# Nanobody designs against a stress-response A/B barrel protein

The target was a stress-response A/B barrel domain-containing protein from Bacillota.

Target sequence, possibly a single domain: MKHIVLIKLKERTEENQSAVAGILKKMNVLTIPYVHSFYVGEDFLNSDRSYDVLLEVDLDKNDLEKYASNPFHLMIKKEFAPYMDHSVTIDVD

Starting nanobody, numbered sequentially like the target: DVQLVESGGGLVQPGGSLRLSCAASESLSSIDVVAWYRQGPGEQRELVAVIIKSGSTMYADSVKGRFTISRDNAKNMVYLLMSNLRPEDTAVYYCNRDDDDPWGQGTQVTVSS

Backbone model:
Amino acid sequence: MKHIVLIKLKERTEENQSAVAGILKKMNVLTIPYVHSFYVGEDFLNSDRSYDVLLEVDLDKNDLEKYASNPFHLMIKKEFAPYMDHSVTIDVD
Amino acid sequence: DVQLVESGGGLVQPGGSLRLSCAASESLSSIDVVAWYRQGPGEQRELVAVIIKSGSTMYADSVKGRFTISRDNAKNMVYLLMSNLRPEDTAVYYCNRDDDDPWGQGTQVTVSS
Repeated sequence: MKHIVLIKLKERTEENQSAVAGILKKMNVLTIPYVHSFYVGEDFLNSDRSYDVLLEVDLDKNDLEKYASNPFHLMIKKEFAPYMDHSVTIDVD
Repeated sequence: DVQLVESGGGLVQPGGSLRLSCAASESLSSIDVVAWYRQGPGEQRELVAVIIKSGSTMYADSVKGRFTISRDNAKNMVYLLMSNLRPEDTAVYYCNRDDDDPWGQGTQVTVSS
């Protein structure tokens, strides 16, 4: 399944997007090995409807709760929290 | 199931040091992540430090530069070295892999003059 997060920053700049993307990229298959893949994207359009950073996590549905409570993942969230205004998620097969 | 047992707590003066131990019931090399948490009087349990299998670490801002998490796979041990302790570090300290896993009894750290 895919767990997809769109992050809206308090201040949209290339520097802030790169900082958050760099923090998110600390999550990978070596750091959270039951995840199949991570993808991190930085928005380039910056339209009125755009979000600023994309995280896509591909994992087994049975591992989603374990991912949500993983302490490395939670520390990553704390590290980028100062940059974040809000986020939205979608979970799809 | 992996059991993690905390030890090494005690009474220490402000500015002192203490090393906590987390003993794993099975090979630590099979454990992806271990974290230290703490809970002060009347407070929510908070995440303090994390170490992953590769050896990478992360820390809460309140303890950065004062606390060091480490692992010894040969001894099946995770350590938390606490330096320059402050009264606000007073808490029960827990080690766990995930907050969905059962909590141990913890180890009490008291920082008082």

All structures and effects came from comparing predicted interfaces, and none was measured.

## 1. Position 52

The first mutation was I to Y at position 52, in CDR2, where isoleucine rested against target T31 and F72. Predicted affinity was far lower than that of the starting design, which remained the incumbent. No reliable binding pose emerged, perhaps because the ring was too bulky.

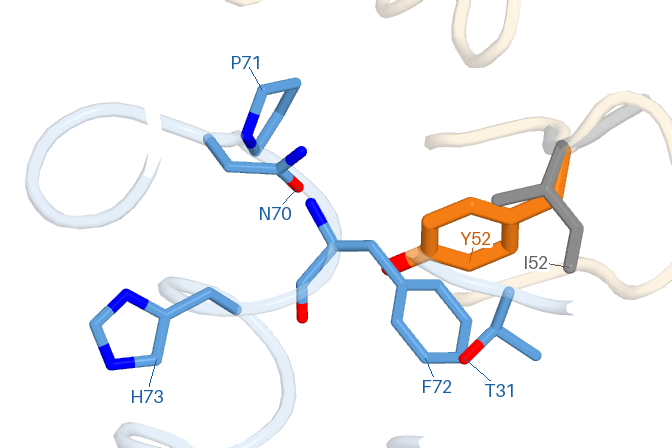
I to Y at position 52, overlaid on the earlier pose near target T31 and F72, with the old side chain gray, the new orange and target residues blue. Here and below, any dashes link polar atoms that lie close in one sampled model; the description keeps to bonds found in a majority of the models.

## 2. Positions 30 and 100

This design combined S to G at position 30 (CDR1) with D to K at position 100 (CDR3). S30 had no consistent contact, while D100 lay near the similarly charged target E65. The pair roughly matched the incumbent in predicted binding and was dropped. G30 stayed unengaged and K100 touched target S69, so removing the charge conflict brought no evident benefit.

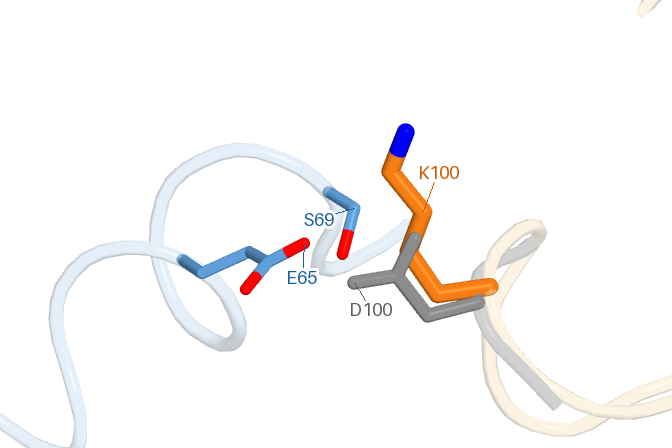
D to K at position 100, with target E65 and S69.

## 3. Positions 56 and 58

CDR2 received S to I at position 56 and M to L at position 58. S56 had no steady partner, and M58 lay against target F72, M75, I76 and E79. On this prediction, binding became stronger, and the design became the incumbent. I56 reached target F72, while L58 kept all but the E79 contact. Covering more of this hydrophobic helical face probably helped.

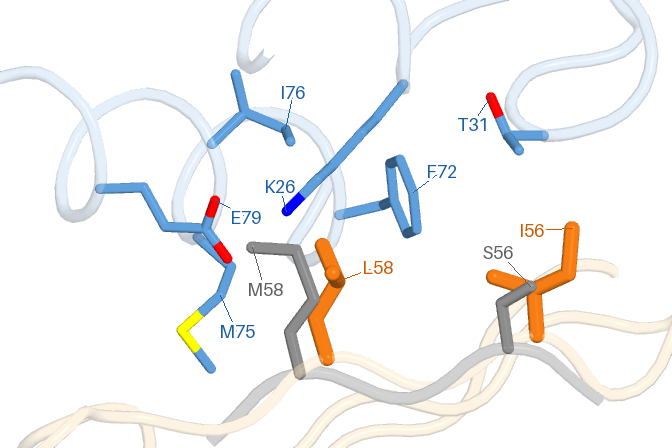
S to I at position 56 and M to L at position 58, with target F72, M75 and I76.

## 4. Positions 32, 50 and 56

The mutations were D to S at position 32, V to Y at position 50 and I to L at position 56. D32 (CDR1) touched target P33, V50 (CDR2) met target P71, F72 and M75, and I56 met F72. Together they severely impaired modeled binding and were discarded. No dependable pose formed. Crowding by tyrosine was plausible but not isolated.

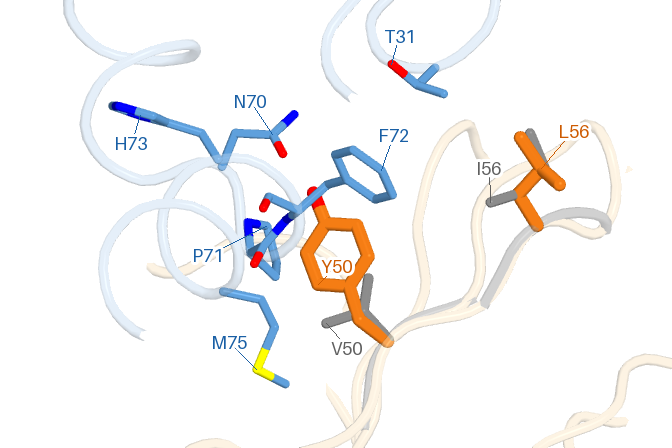
V to Y at position 50 and I to L at position 56, overlaid on the earlier pose near target P71, F72 and M75.

## 5. Position 98

D to E at position 98 lengthened a CDR3 side chain that hydrogen-bonded to target S69. The variant showed essentially unchanged predicted binding and was not kept. E98 preserved the bond and reached target K66, while binder D99 gained a backbone hydrogen bond to S69 and contact with target L74. These additions apparently counted for little.

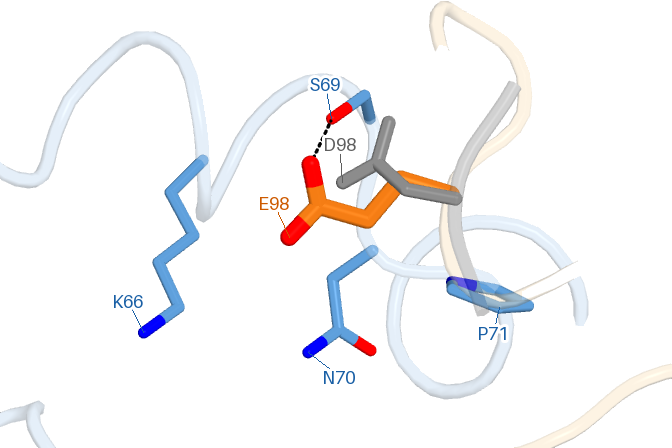
D to E at position 98, with target K66 and S69.

## 6. Position 58

L to G at position 58 removed a side chain lying across target F72, M75 and I76. Predicted affinity fell below the incumbent's, and leucine stayed. Glycine only grazed M75, so lost hydrophobic packing was the likely cost.

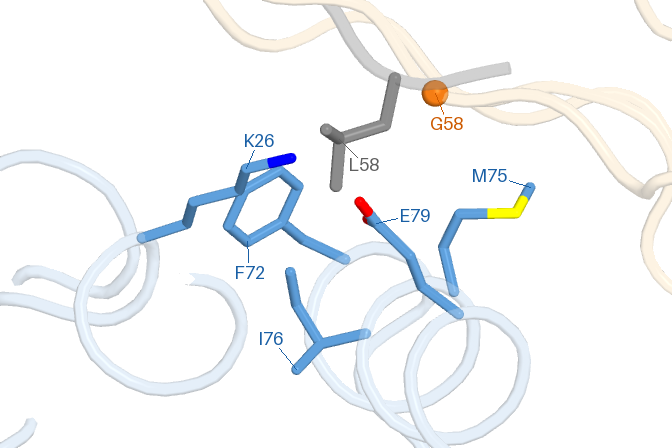
L to G at position 58, with target F72, M75 and I76.

## 7. Positions 50 and 52

V to M at position 50 accompanied I to A at position 52. V50 sat on target P71, F72 and M75, and I52 on target T31 and F72. This binder greatly underperformed the incumbent in the model and was set aside. With no credible pose, neither mutation could yet be singled out.

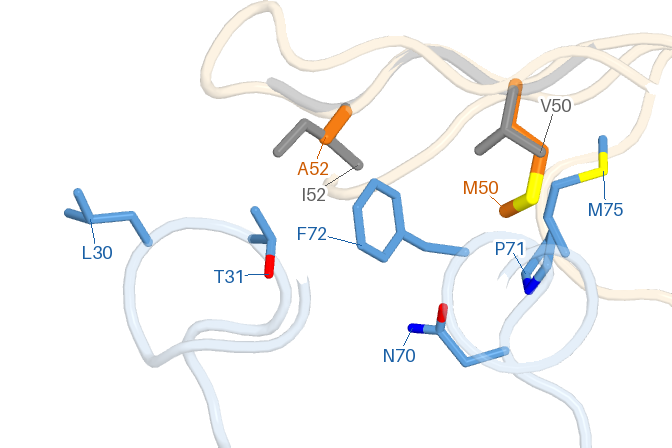
V to M at position 50 and I to A at position 52, overlaid on the earlier pose near target T31, P71 and F72.

## 8. Position 54

S to Q at position 54 extended a CDR2 residue that just brushed target L30. On this prediction, binding was about the same, and serine stayed. Glutamine hydrogen-bonded to the L30 backbone, a gain perhaps offset by restraining a flexible side chain.

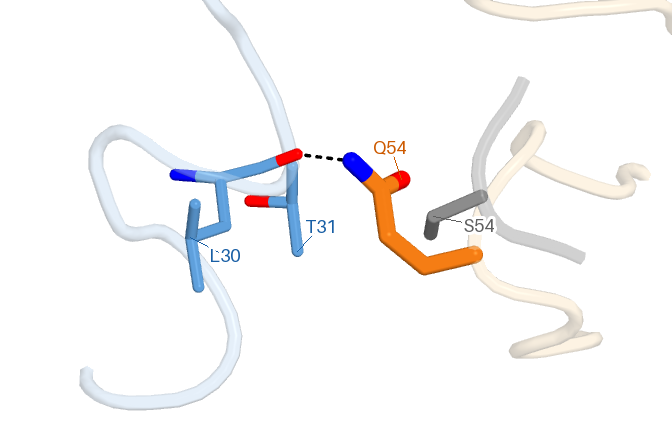
S to Q at position 54, with target L30 and T31.

## 9. Position 52

I to D at position 52 replaced the hydrophobic contact with target T31 and F72 with a charged group. Modeled binding suffered badly, and the mutation was discarded. The pose became uncertain, plausibly because burying a carboxylate beside phenylalanine strips away water without supplying a partner.

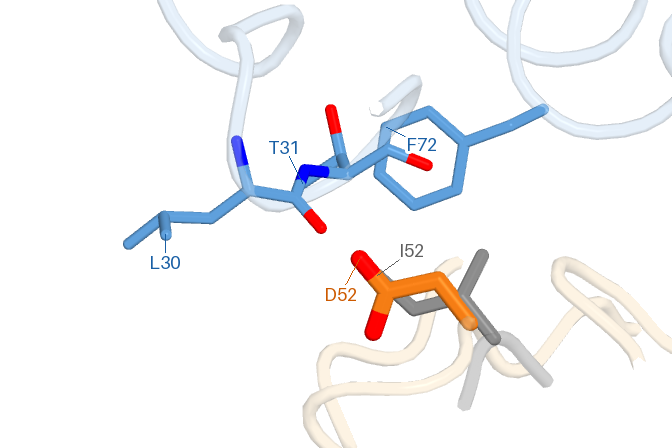
D in place of I at position 52, with target L30, T31 and F72.

## 10. Position 97

R to N at position 97 shortened a CDR3 residue that scarcely reached target P71. The variant showed similar predicted binding and was not adopted. N97 remained marginal. Binder D99 gained contacts with target S69 and L74, including a backbone hydrogen bond, while D98 lost packing against S69, possibly an even trade.

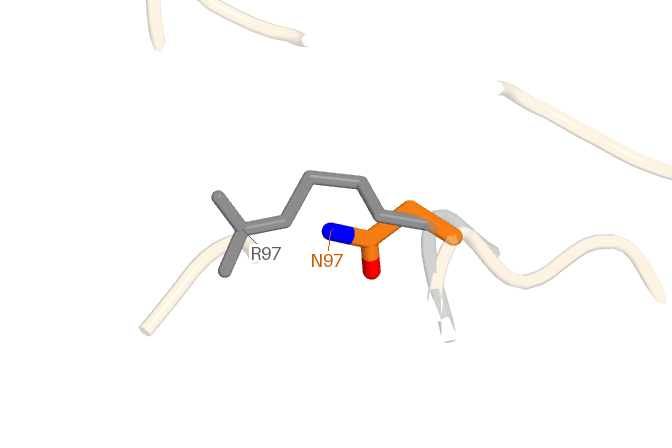
R to N at position 97, with no target residue near enough to draw.

## 11. Position 35

A to I at position 35 enlarged a CDR1 residue set against target P71. Predicted affinity was far below the incumbent's, so alanine stayed. No trustworthy pose remained, suggesting that the proline left no room for a branched side chain.

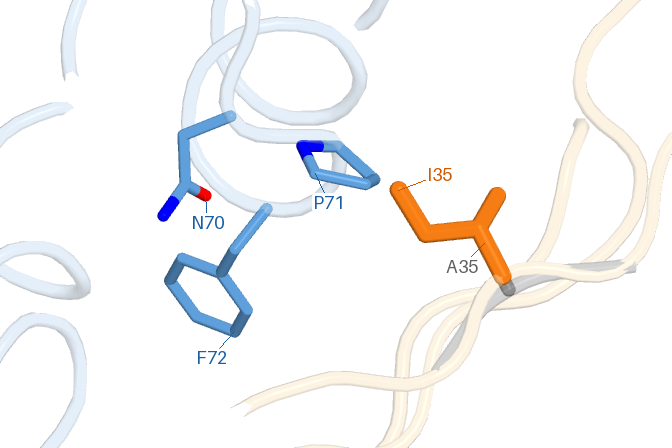
A to I at position 35, overlaid on the earlier pose near target P71 and F72.

## 12. Position 58

L to M at position 58 restored the original residue where leucine met target F72, M75 and I76. This binder matched the incumbent in the model, and leucine was retained. Methionine touched the same three residues. With the two interchangeable, the gain in design 3 probably came from I56.

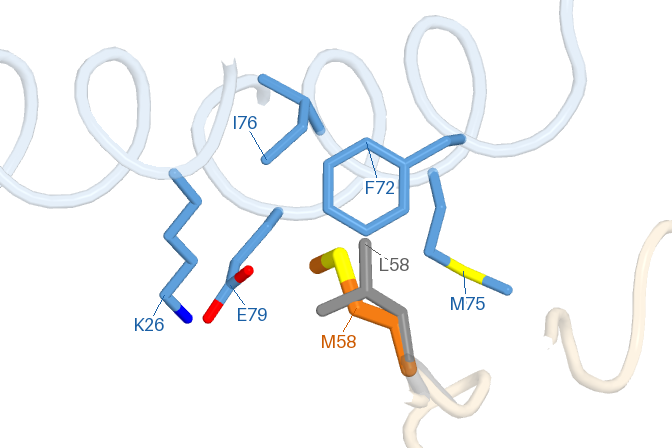
L to M at position 58, with target F72, M75 and I76.

## 13. Position 52

I to A at position 52, now alone, trimmed the side chain touching target T31 and F72. On this prediction, binding strengthened, giving a new incumbent. Alanine kept both contacts, while binder S54 and I56 settled against target L30, with S54 hydrogen-bonding to its backbone. A small, uncharged residue seemingly let CDR2 approach more closely. This also implicated M50 in design 7.

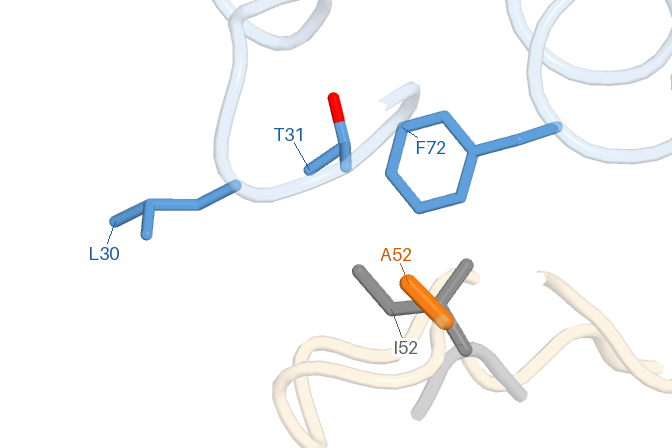
I to A at position 52, with target L30, T31 and F72.

## 14. Positions 32, 97 and 99

This design introduced D to F at position 32, R to F at position 97 and D to L at position 99. The old residues touched target P33, P71 (faintly) and L74, respectively. The combination sharply weakened modeled binding and was dropped. No reliable pose showed which of the three hydrophobic replacements was responsible.

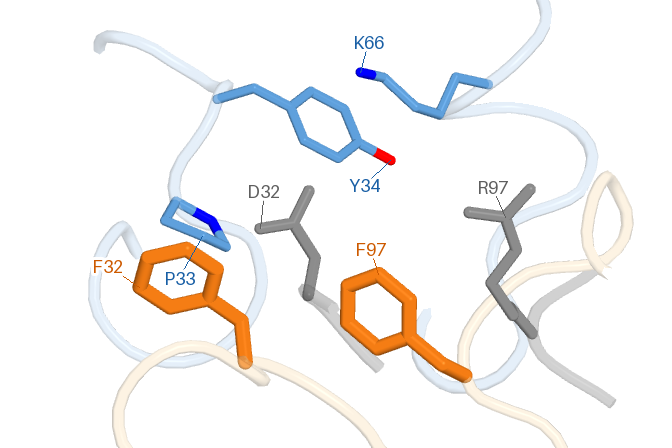
D to F at position 32 and R to F at position 97, with target P33, Y34 and K66.

## 15. Positions 52, 53 and 98

The mutations were A to L at position 52, K to S at position 53 and D to F at position 98. A52 met target T31 and F72, K53 (CDR2) had no regular contact, and D98 hydrogen-bonded to target S69. The variant showed greatly reduced predicted binding and was discarded. Its pose was uncertain; renewed bulk at 52 or the loss of a polar group at 98 could have contributed.

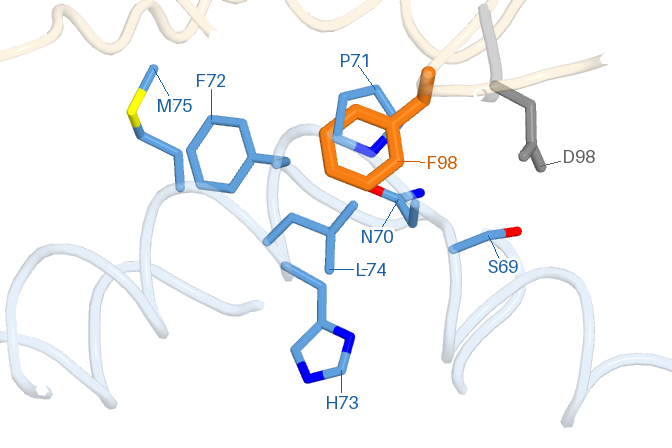
D to F at position 98, overlaid on the earlier pose near target S69, N70 and P71.

## 16. Position 50

V to I at position 50 added one carbon to the side chain facing target P71, F72 and M75. Predicted affinity dropped far below the incumbent's, and valine stayed. Losing a dependable pose over so small a change suggested a very tight fit.

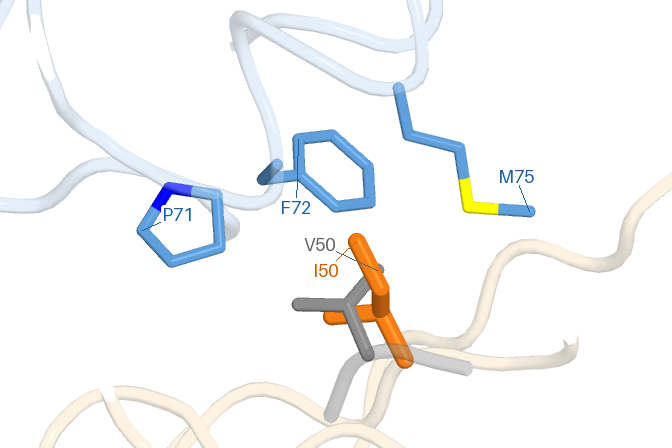
V to I at position 50, with target P71, F72 and M75.

## 17. Position 97

R to M at position 97 removed the charge from a residue in faint contact with target P71. This binder outperformed the incumbent in the model and replaced it. M97 still hardly touched P71, but binder D99 and D100 now rested against target S69. The benefit may have come indirectly through CDR3's shape, though the contacts did not settle this.

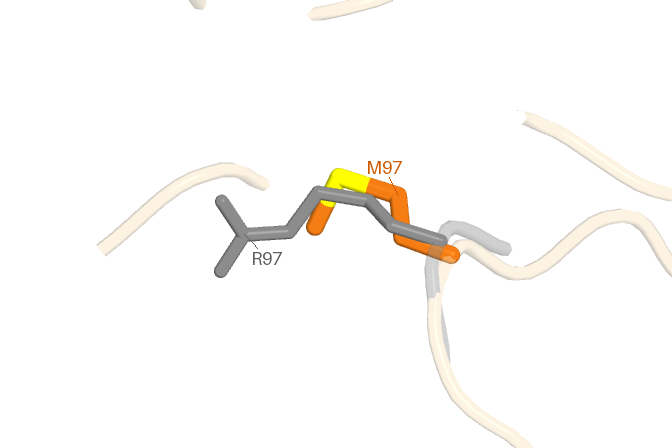
R to M at position 97, with no target residue near enough to draw.

## 18. Position 50

V to L at position 50 changed the length and branching of the residue against target P71, F72 and M75. On this prediction, binding was much weaker, and valine again stayed. No convincing pose formed, as with every larger residue tried here, which pointed to a size limit.

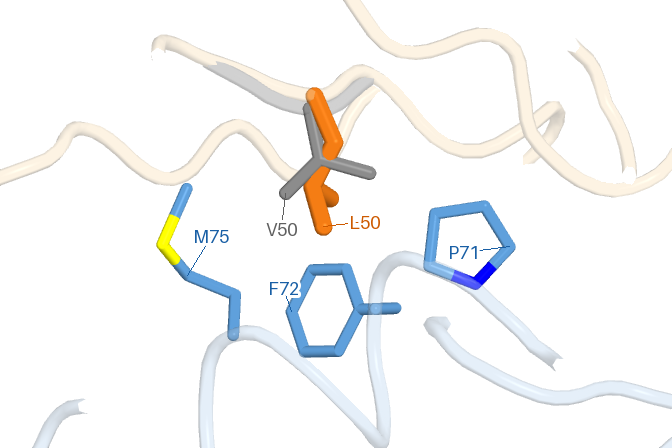
V to L at position 50, overlaid on the earlier pose near target P71, F72 and M75.

## 19. Positions 97, 98 and 101

CDR3 received M to R at position 97, D to S at position 98 and D to G at position 101. M97 grazed target P71, D98 hydrogen-bonded to target S69, and D101 had no lasting contact. Together they enhanced modeled binding and were kept. S98 preserved the bond, R97 remained marginal and G101 stayed unengaged. Binder framework L47 gained a backbone hydrogen bond to target K78, although binder D100 lay near target E65. A less acidic loop may have helped, but no mutation was isolated.

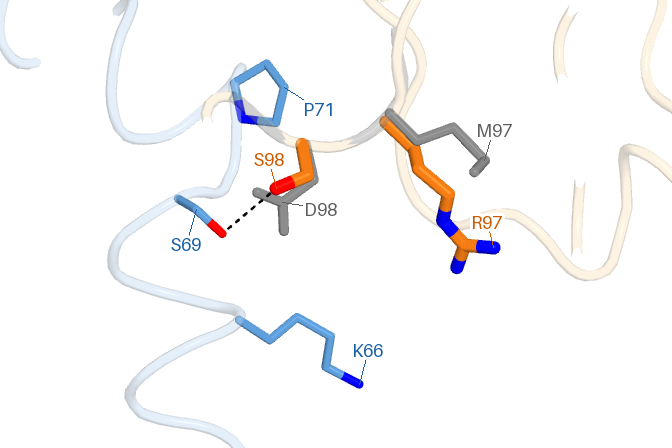
M to R at position 97 and D to S at position 98, with target K66, S69 and P71.

## What the predictions favored

Design 19 was the best overall, predicted to bind far better than the start and with a confidently modeled interface. It carried A52, I56, L58, S98 and G101 in place of the original residues.

Final sequence: DVQLVESGGGLVQPGGSLRLSCAASESLSSIDVVAWYRQGPGEQRELVAVIAKSGITLYADSVKGRFTISRDNAKNMVYLLMSNLRPEDTAVYYCNRSDDGPWGQGTQVTVSS

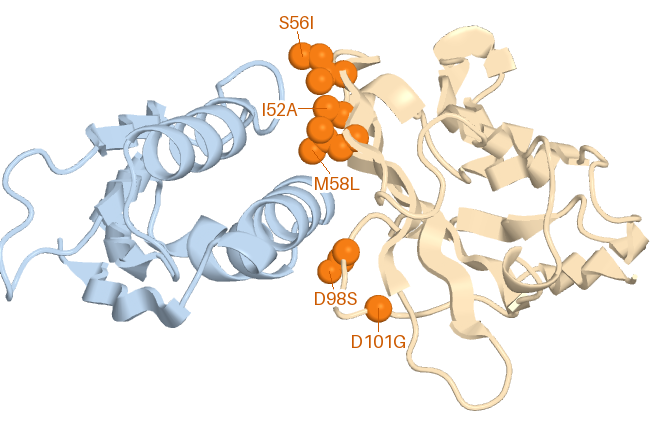
The final complex, with the target pale blue, the binder pale orange and side chains that differ from the start as orange spheres.

The predictions favored close hydrophobic packing around target P71, F72, M75 and I76. At the center, the binder did best with small side chains: alanine at 35 and 52, and valine at 50. Further out it benefited from larger ones, with isoleucine at 56 and leucine or methionine at 58, while V33 and L47 also covered target P71.

Polar contacts lined the edges. Binder S54 hydrogen-bonded to the backbone of target L30, binder S98 and D99 to target S69, and framework E46 formed a salt bridge with target K78. Additional hydrogen bonds alone did not reliably improve predicted binding.

The changes to avoid, on these predictions, were added bulk at 35 or 50, tyrosine or aspartate at 52, and removal of the side chain at 58.